# Side-chain swaps in a minibinder against a DsrE family protein

The target was a DsrE family protein from Tissierellia: MKALIHVGEKSQWNIAVGNTKNLKVIHPNANVIIVVNSVAVRIFETPSDELTEQLKILHDLNAVVKLCKNALNSNNIDEDNLPEFTEVVPAGIAEIVERQNEGYAYVSP

The starting design was an 83-residue minibinder: MRIISMDEFIDQFAGNVDLDAADAEKLKDKIRGVPDPDKKIRIMRSIFHIFGVERAVAIVHDDGTIDVAFLDDDEYERFMREH

Structure prediction before any mutation:
């Protein structure tokens, strides 16, 4: 199972975390990538204790969290100040297309 | 119904997702490189959602080229009932 979860709005983040946990219960070896773009990248600007815990949980589940560089720039977020267990990709939409070409299912919570 | 090429569509709406011209060209190339027409259609559906574009459908031609059709309210309702 390969799933790409797209988070484009702040309200979708907690749903994406929950979906990843539930998917990993059913399919422990599922490949899960969460791609965050648009205004949703602002969640990572000033990480809360809750976000830090969520990122640790996702990391321990081998889920990958990818943030769109273009979105970070548009929101004036310095990628050098992002929390642990995040990755930056040049363009989130290109990541989404490439993963679907590789057989990932596109999920928008 | 108004129809434009995939290339024109991406260029027109790239700003909605902070996509610069170089990345827009890479995106077009990635989509063109997908060999499966059903996969091309699914990818384009995700693109419409990501760009925030409503009432659009992808047309994949036998040569693999892609056009985007914008549907009016009546056309869209008929399309959704049939598909």
């Amino acid at each position: 199972m390969k799933a790409l979860i797209h988070v484009g709005e702040k309200s979708q983040w907690n749903i994406a975390v929950g979906n990843t946990k539930n998917l990993k219960v059913i399919h422990p070896n599922a490949n899960v990538i969460i791609v965050v773009n648009s205004v949703a990248v602002r969640i990572f600007e000033t990480p809360s204790d809750e976000l830090t815990e969520q990122l640790k949980i996702l990391h321990d589940l081998n889920a990958v969290v990818k943030l769109c560089k273009n979105a970070l720039n548009s929101n004036n977020i310095d990628e050098d100040n992002l929390p642990e267990f995040t990755e930056v990709v040049p363009a989130g939409i290109a990541e989404i297309v490439e993963r679907q070409n590789e057989g990932y299912a596109y999920v928008s919570p | 119904m108004r129809i434009i090429s995939m290339d024109e569509f991406i260029d027109q709406f790239a700003g909605n997702v902070d996509l610069d011209a170089a990345d827009a060209e890479k995106l077009k190339d990635k989509i063109r490189g997908v060999p499966d027409p059903d996969k091309k259609i699914r990818i384009m559906r995700s693109i419409f959602h990501i760009f925030g574009v409503e009432r659009a459908v992808a047309i994949v031609h036998d040569d693999g080229t892609i056009d985007v059709a914008f549907l009016d309210d009546d056309e869209y309702e008929r399309f959704m009932r049939e598909h």

The site centred on a target helix bearing hydrophobic I93, A94, I96 and V97, followed by polar E98, Q100 and N101. Target H6, Y106 and S108 formed one flank, and N70 and S74 another. The binder covered this surface with helices 2 and 3 and nearby loops.

All structures and outcomes described here were computed rather than measured. Each variant made two swaps in the incumbent, the best binder design so far, and was judged against it.

## D to E at position 23 and I to V at position 50

For this variant, binding to the target was predicted to improve. Binder E23, in helix 2, kept the hydrogen bond to target N70 with a longer side chain. In helix 3, the smaller V50 still rested against target H6, I93 and Y106 but no longer reached I96. The contacts did not explain the gain. Both swaps were carried forward.

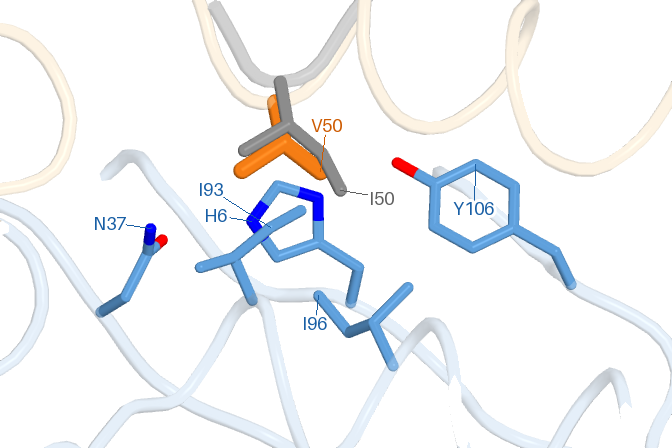
I to V at binder position 50, with the old side chain in gray, the new one in orange, and target H6, N37, I93, I96 and Y106 in blue. Dashes in these pictures mark polar contacts in a single prediction; a bond that most other predictions lack is treated as absent in the text.

## K to M at position 39 and I to K at position 47

Predicted affinity after these swaps was sharply reduced, and the binder could not be placed reliably. Binder K39 had donated a hydrogen bond to the backbone of target N101, which a methionine side chain cannot do. I47 had touched target V97, so lysine probably brought a charge onto a hydrophobic surface. The incumbent stood.

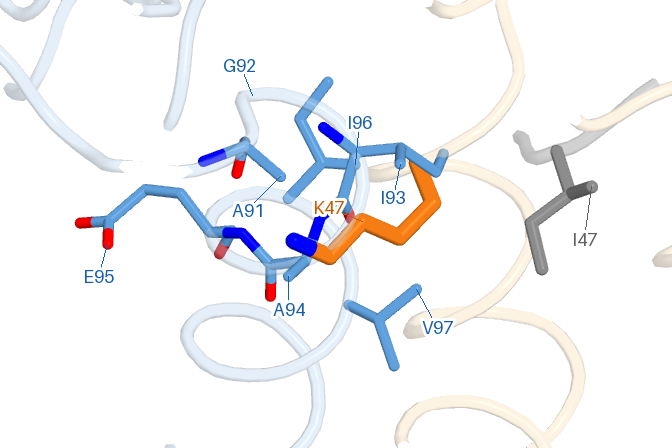
I to K at binder position 47, superimposed on the earlier design's pose, beside target residues A91 through V97.

## I to V at position 43 and H to Y at position 49

The computed verdict was greatly reduced binding, with no dependable bound arrangement. In the incumbent, I43 lay against target V97 and Q100, while H49 met Y106 and hydrogen-bonded to S108. Valine may have covered too little surface, and tyrosine may have been too long to replace the histidine. Neither swap was kept.

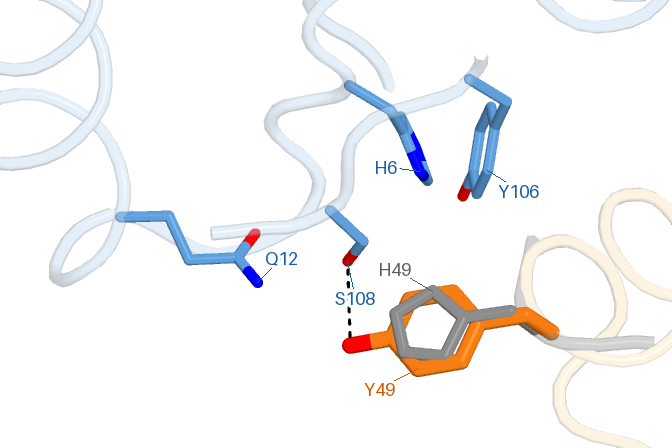
H to Y at binder position 49, with target H6, Q12, Y106 and S108.

## D to L at position 18 and H to L at position 49

This pair was a predicted setback and was discarded. Binder L18 preserved the backbone hydrogen bond to target N70 but lost the aspartate's bond to S74. L49 gave up target S108 and only grazed Y106. Each leucine thus removed a polar interaction without adding a new packing partner.

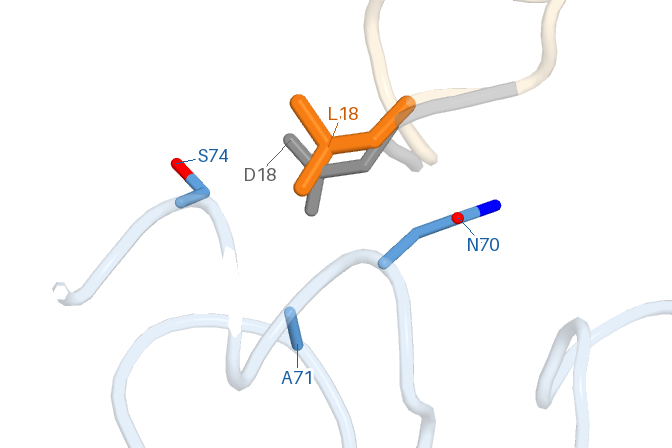
D to L at binder position 18, near target N70, A71 and S74.

## L to F at position 27 and I to L at position 47

For this variant, modelled binding deteriorated severely. Binder F27 added target A94 to the leucine's contacts with I93 and V97, while residue 47 shifted from target V97 to I93. Broader contact did not mean a better fit: the ring or the altered branching may have disturbed how the helices sat together. The incumbent remained.

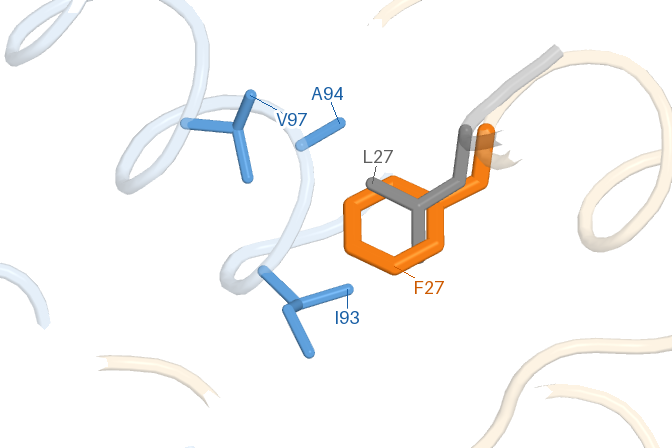
L to F at binder position 27, facing target I93, A94 and V97.

## K to L at position 30 and K to R at position 39

Predicted affinity after these swaps was improved. Binder position 30 exchanged a salt bridge with target E98 for packing against A94 and E98. R39 retained the hydrogen bond to the backbone of target N101 and also lay against that residue. The added packing plausibly outweighed the lost charge pair, and this variant became the incumbent.

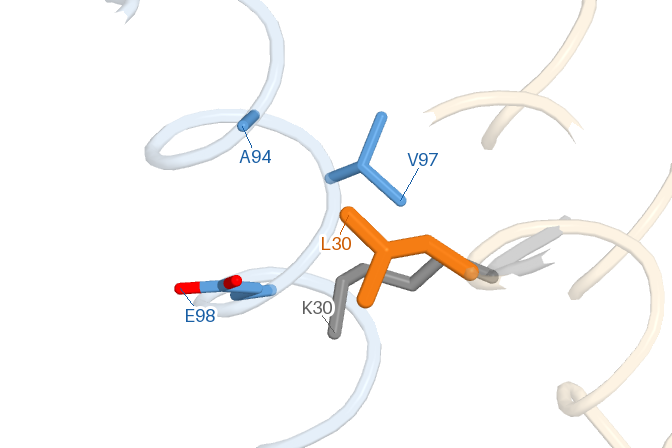
K to L at binder position 30, with target A94, V97 and E98.

## L to I at position 19 and S to N at position 46

The verdict was much weaker predicted binding, and both swaps were dropped. Binder residue 19 still touched target I93. N46, like the serine, hydrogen-bonded to target Q100 and met Y106, and it now pressed against Q100 too. No lost contact accounted for the decline, although crowding at position 46 was a possibility.

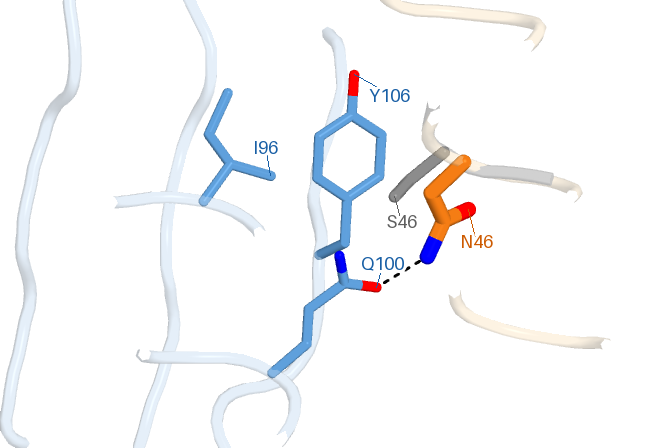
S to N at binder position 46, among target I96, Q100 and Y106.

## D to Y at position 18 and L to M at position 30

In the prediction, these swaps were a wash. Binder Y18 kept the backbone hydrogen bond to target N70 and traded the bond to S74 for packing against A71 and S74. M30 held the leucine's contacts and also reached target V97. Both positions appeared tolerant, though opposing effects could have cancelled. The incumbent was retained.

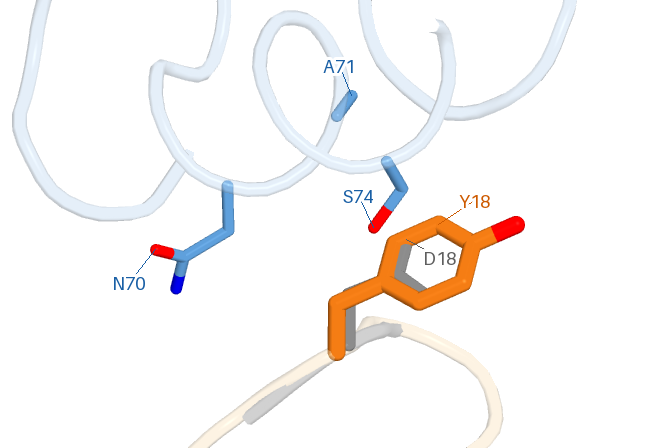
D to Y at binder position 18, beside target N70, A71 and S74.

## R to N at position 42 and I to L at position 43

Binding was predicted to deteriorate for this variant, which was set aside. Binder residue 42 only brushed target Q100 in either form, and L43 still met V97 and Q100. Nearby, however, binder R39 lost both its hydrogen bond and its packing with target N101, suggesting that the swaps had loosened that end of the interface.

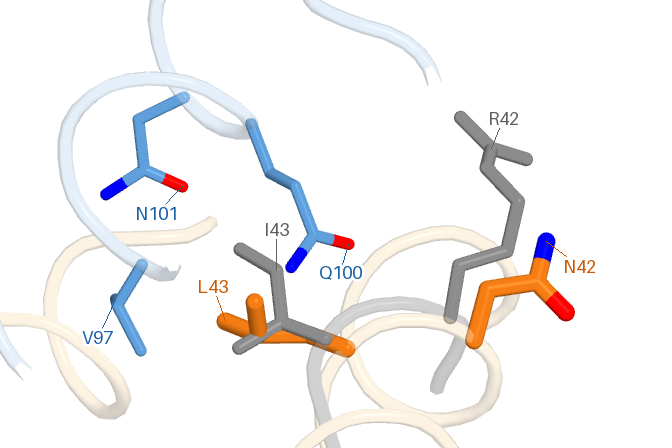
R to N at binder position 42 and I to L at position 43, with target V97, Q100 and N101.

## D to S at position 72 and D to A at position 74

Expected affinity after these swaps was essentially unchanged. Neither binder position, one in a loop and one in helix 4, engaged the target consistently before or after, which probably explained why removing their charges mattered so little. Neither swap was adopted.

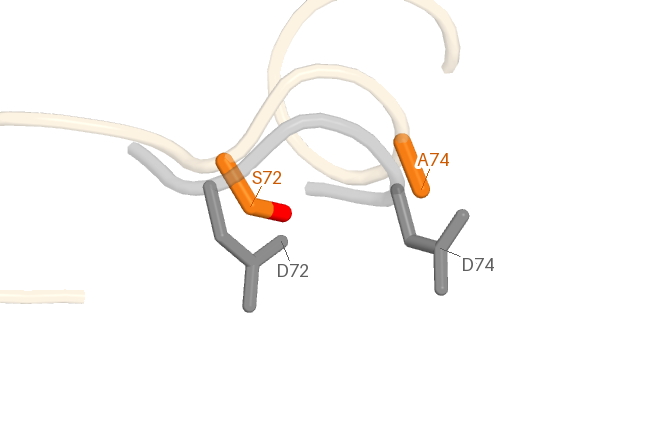
D to S at binder position 72 and D to A at position 74, with no target residue near enough to draw.

## A to R at position 14 and D to N at position 36

The computed verdict was about the same binding. Binder position 14, in helix 1, and loop position 36 both stayed without a lasting target contact. Binder R39 gained a further hydrogen bond to target N101, but with no evident benefit, and the incumbent held.

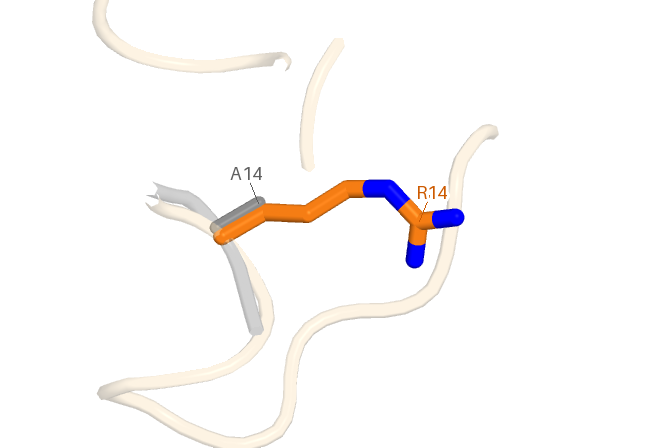
A to R at binder position 14, with no target residue close enough to show.

## D to T at position 18 and S to F at position 46

This pair was a large predicted setback, yielding no trustworthy model of the complex. Binder D18 had hydrogen-bonded to target N70 and S74, and S46 to Q100. Since position 18 had already accommodated tyrosine, the likelier cause was phenylalanine at 46, which is bulky and lacks the serine's hydroxyl. Both swaps were rejected.

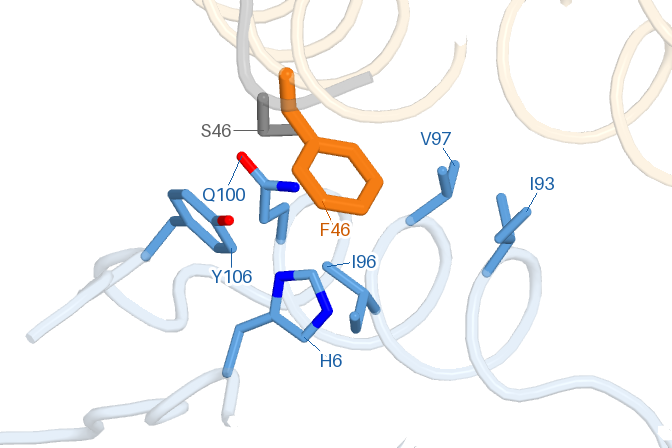
S to F at binder position 46, with target H6, I93, I96, V97, Q100 and Y106.

## E to Q at position 23 and L to Y at position 27

For this variant, predicted binding fell steeply. Binder Q23 lost the hydrogen bond to target N70 and merely skimmed A91. Y27 touched target A94 in place of I93 and V97, and binder V50 lost target Y106. Helix 2 seemed to have slipped from its seat on the hydrophobic patch. The incumbent stood.

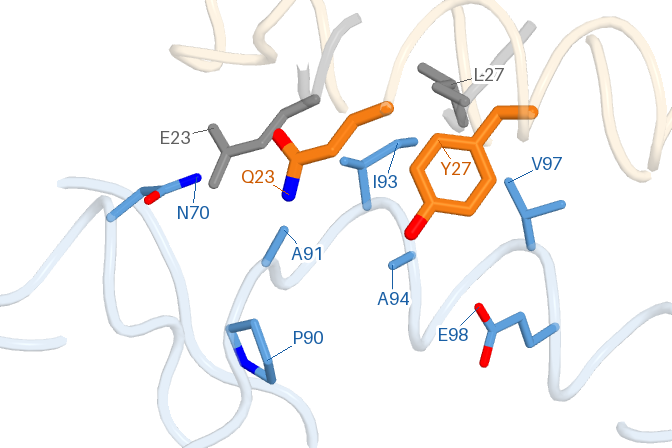
E to Q at binder position 23 and L to Y at position 27, with target residues including N70, A91, I93, A94 and V97.

## L to K at position 30 and S to D at position 46

Modelled affinity after these swaps was greatly reduced, and the binder's placement became uncertain. Binder L30 had lain against target A94 and E98, but earlier designs had docked with lysine there. Suspicion therefore fell on D46, whose charge may have been poorly solvated where serine had met target Q100 and Y106. Neither swap survived.

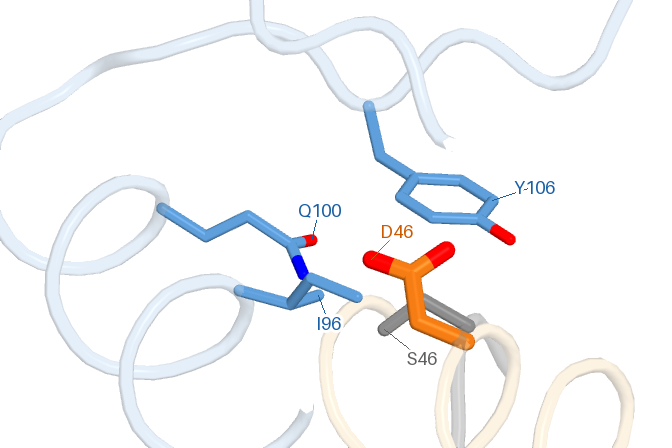
S to D at binder position 46, overlaid on the earlier design's pose, with target I96, Q100 and Y106.

## P to E at position 35 and F to I at position 48

The verdict was improved predicted binding. Binder P35 had only grazed target N101, and neither E35 nor either residue at position 48 made steady contact. Elsewhere, binder V34 gained target N101, while L27 lost target V97 and H49 lost its packing against target S108. These changes offered no clear explanation, so the effect may have come through the binder's own conformation. Both swaps entered the incumbent.

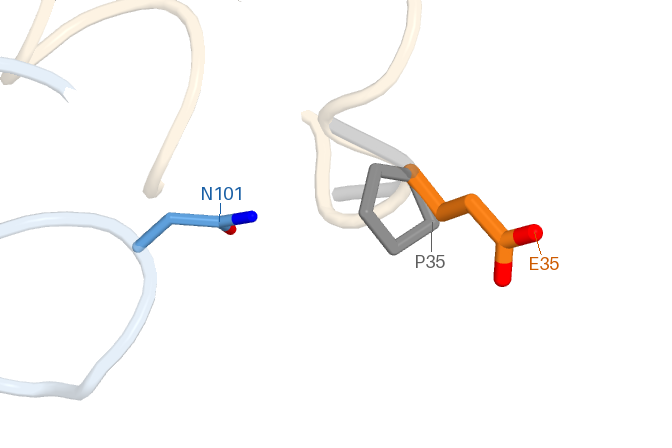
P to E at binder position 35, near target N101.

## I to V at position 47 and F to M at position 51

These swaps were a predicted improvement and were carried forward. Binder residue 47 moved from target V97 to I93, and M51 maintained the phenylalanine's contact with I93. Binder L27 and I31 now reached target V97, and V50 reached target I96. Trimming helix 3 may have let the surrounding hydrophobic face settle closer.

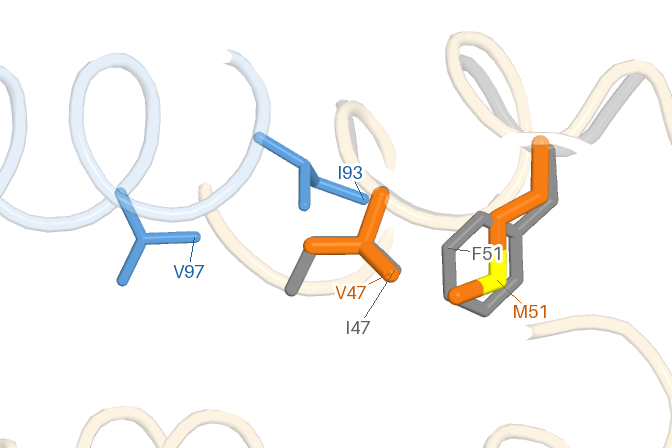
I to V at binder position 47 and F to M at position 51, with target I93 and V97.

## E to R at position 23 and V to M at position 50

For this variant, binding was expected to deteriorate greatly. Binder R23 lost the hydrogen bond to target N70, making only glancing contact with N70, P90 and A91. M50 had the same target neighbours as valine, although its length may have crowded them. Either swap could have been responsible, and the incumbent was kept.

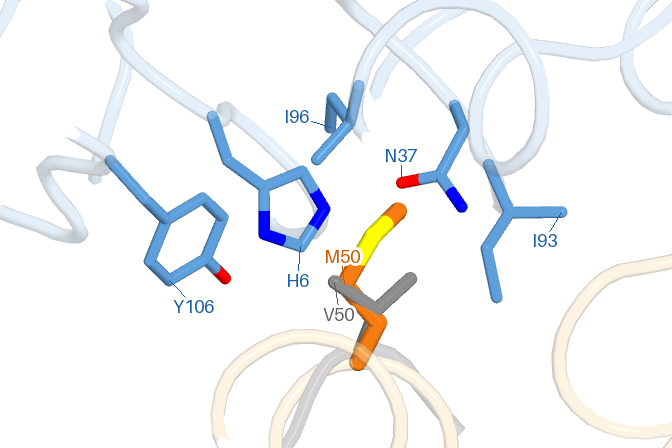
V to M at binder position 50, among target H6, N37, I93, I96 and Y106.

## The resulting design and the target's preferences

The best design overall had this sequence: MRIISMDEFIDQFAGNVDLDAAEAEKLKDLIRGVEDPDRKIRIMRSVIHVMGVERAVAIVHDDGTIDVAFLDDDEYERFMREH

It differed from the start at E23, L30, E35, R39, V47, I48, V50 and M51. Its interface was modelled with confidence, and its predicted binding was far better than the starting design's.

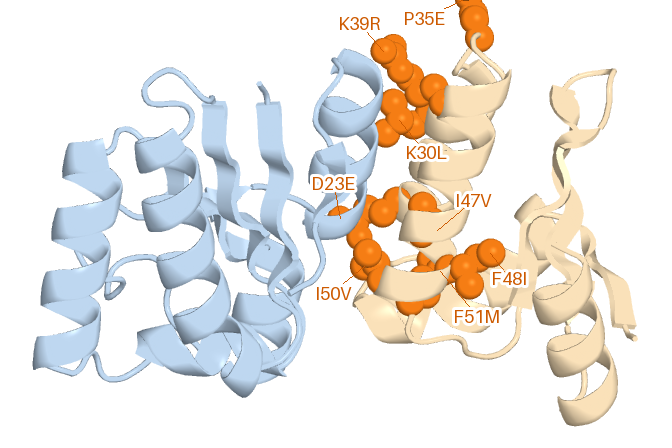
The whole final complex, with the target in pale blue, the binder in pale orange and the side chains that differ from the start as orange spheres.

Because swaps came in pairs, preferences at single positions remained inferences. Over target I93, I96 and V97, the predictions favored a closely fitted, nonaromatic hydrophobic surface, supplied by binder V17, L19, L27, I31, I43, V47, V50 and M51. Shape appeared to matter as much as hydrophobicity: valine at 47 and 50 accompanied gains, whereas even conservative replacements of I43 accompanied losses. Leucine at 30 extended this surface over target A94 and E98.

Around that centre, the predictions favored polar partners: binder E23 and the backbone of residue 18 for target N70, R39 for the backbone of target N101, the small S46 for target Q100, and H49 for target S108. Binder E35 and I48 were favored together despite lacking steady target contact.

The choices to avoid, judging from the disfavored variants, were aromatic rings at binder position 27, larger or charged residues at 46, lysine or leucine at 47, methionine at 39 or 50, and swaps that sacrificed the hydrogen bonds at 23 or 49.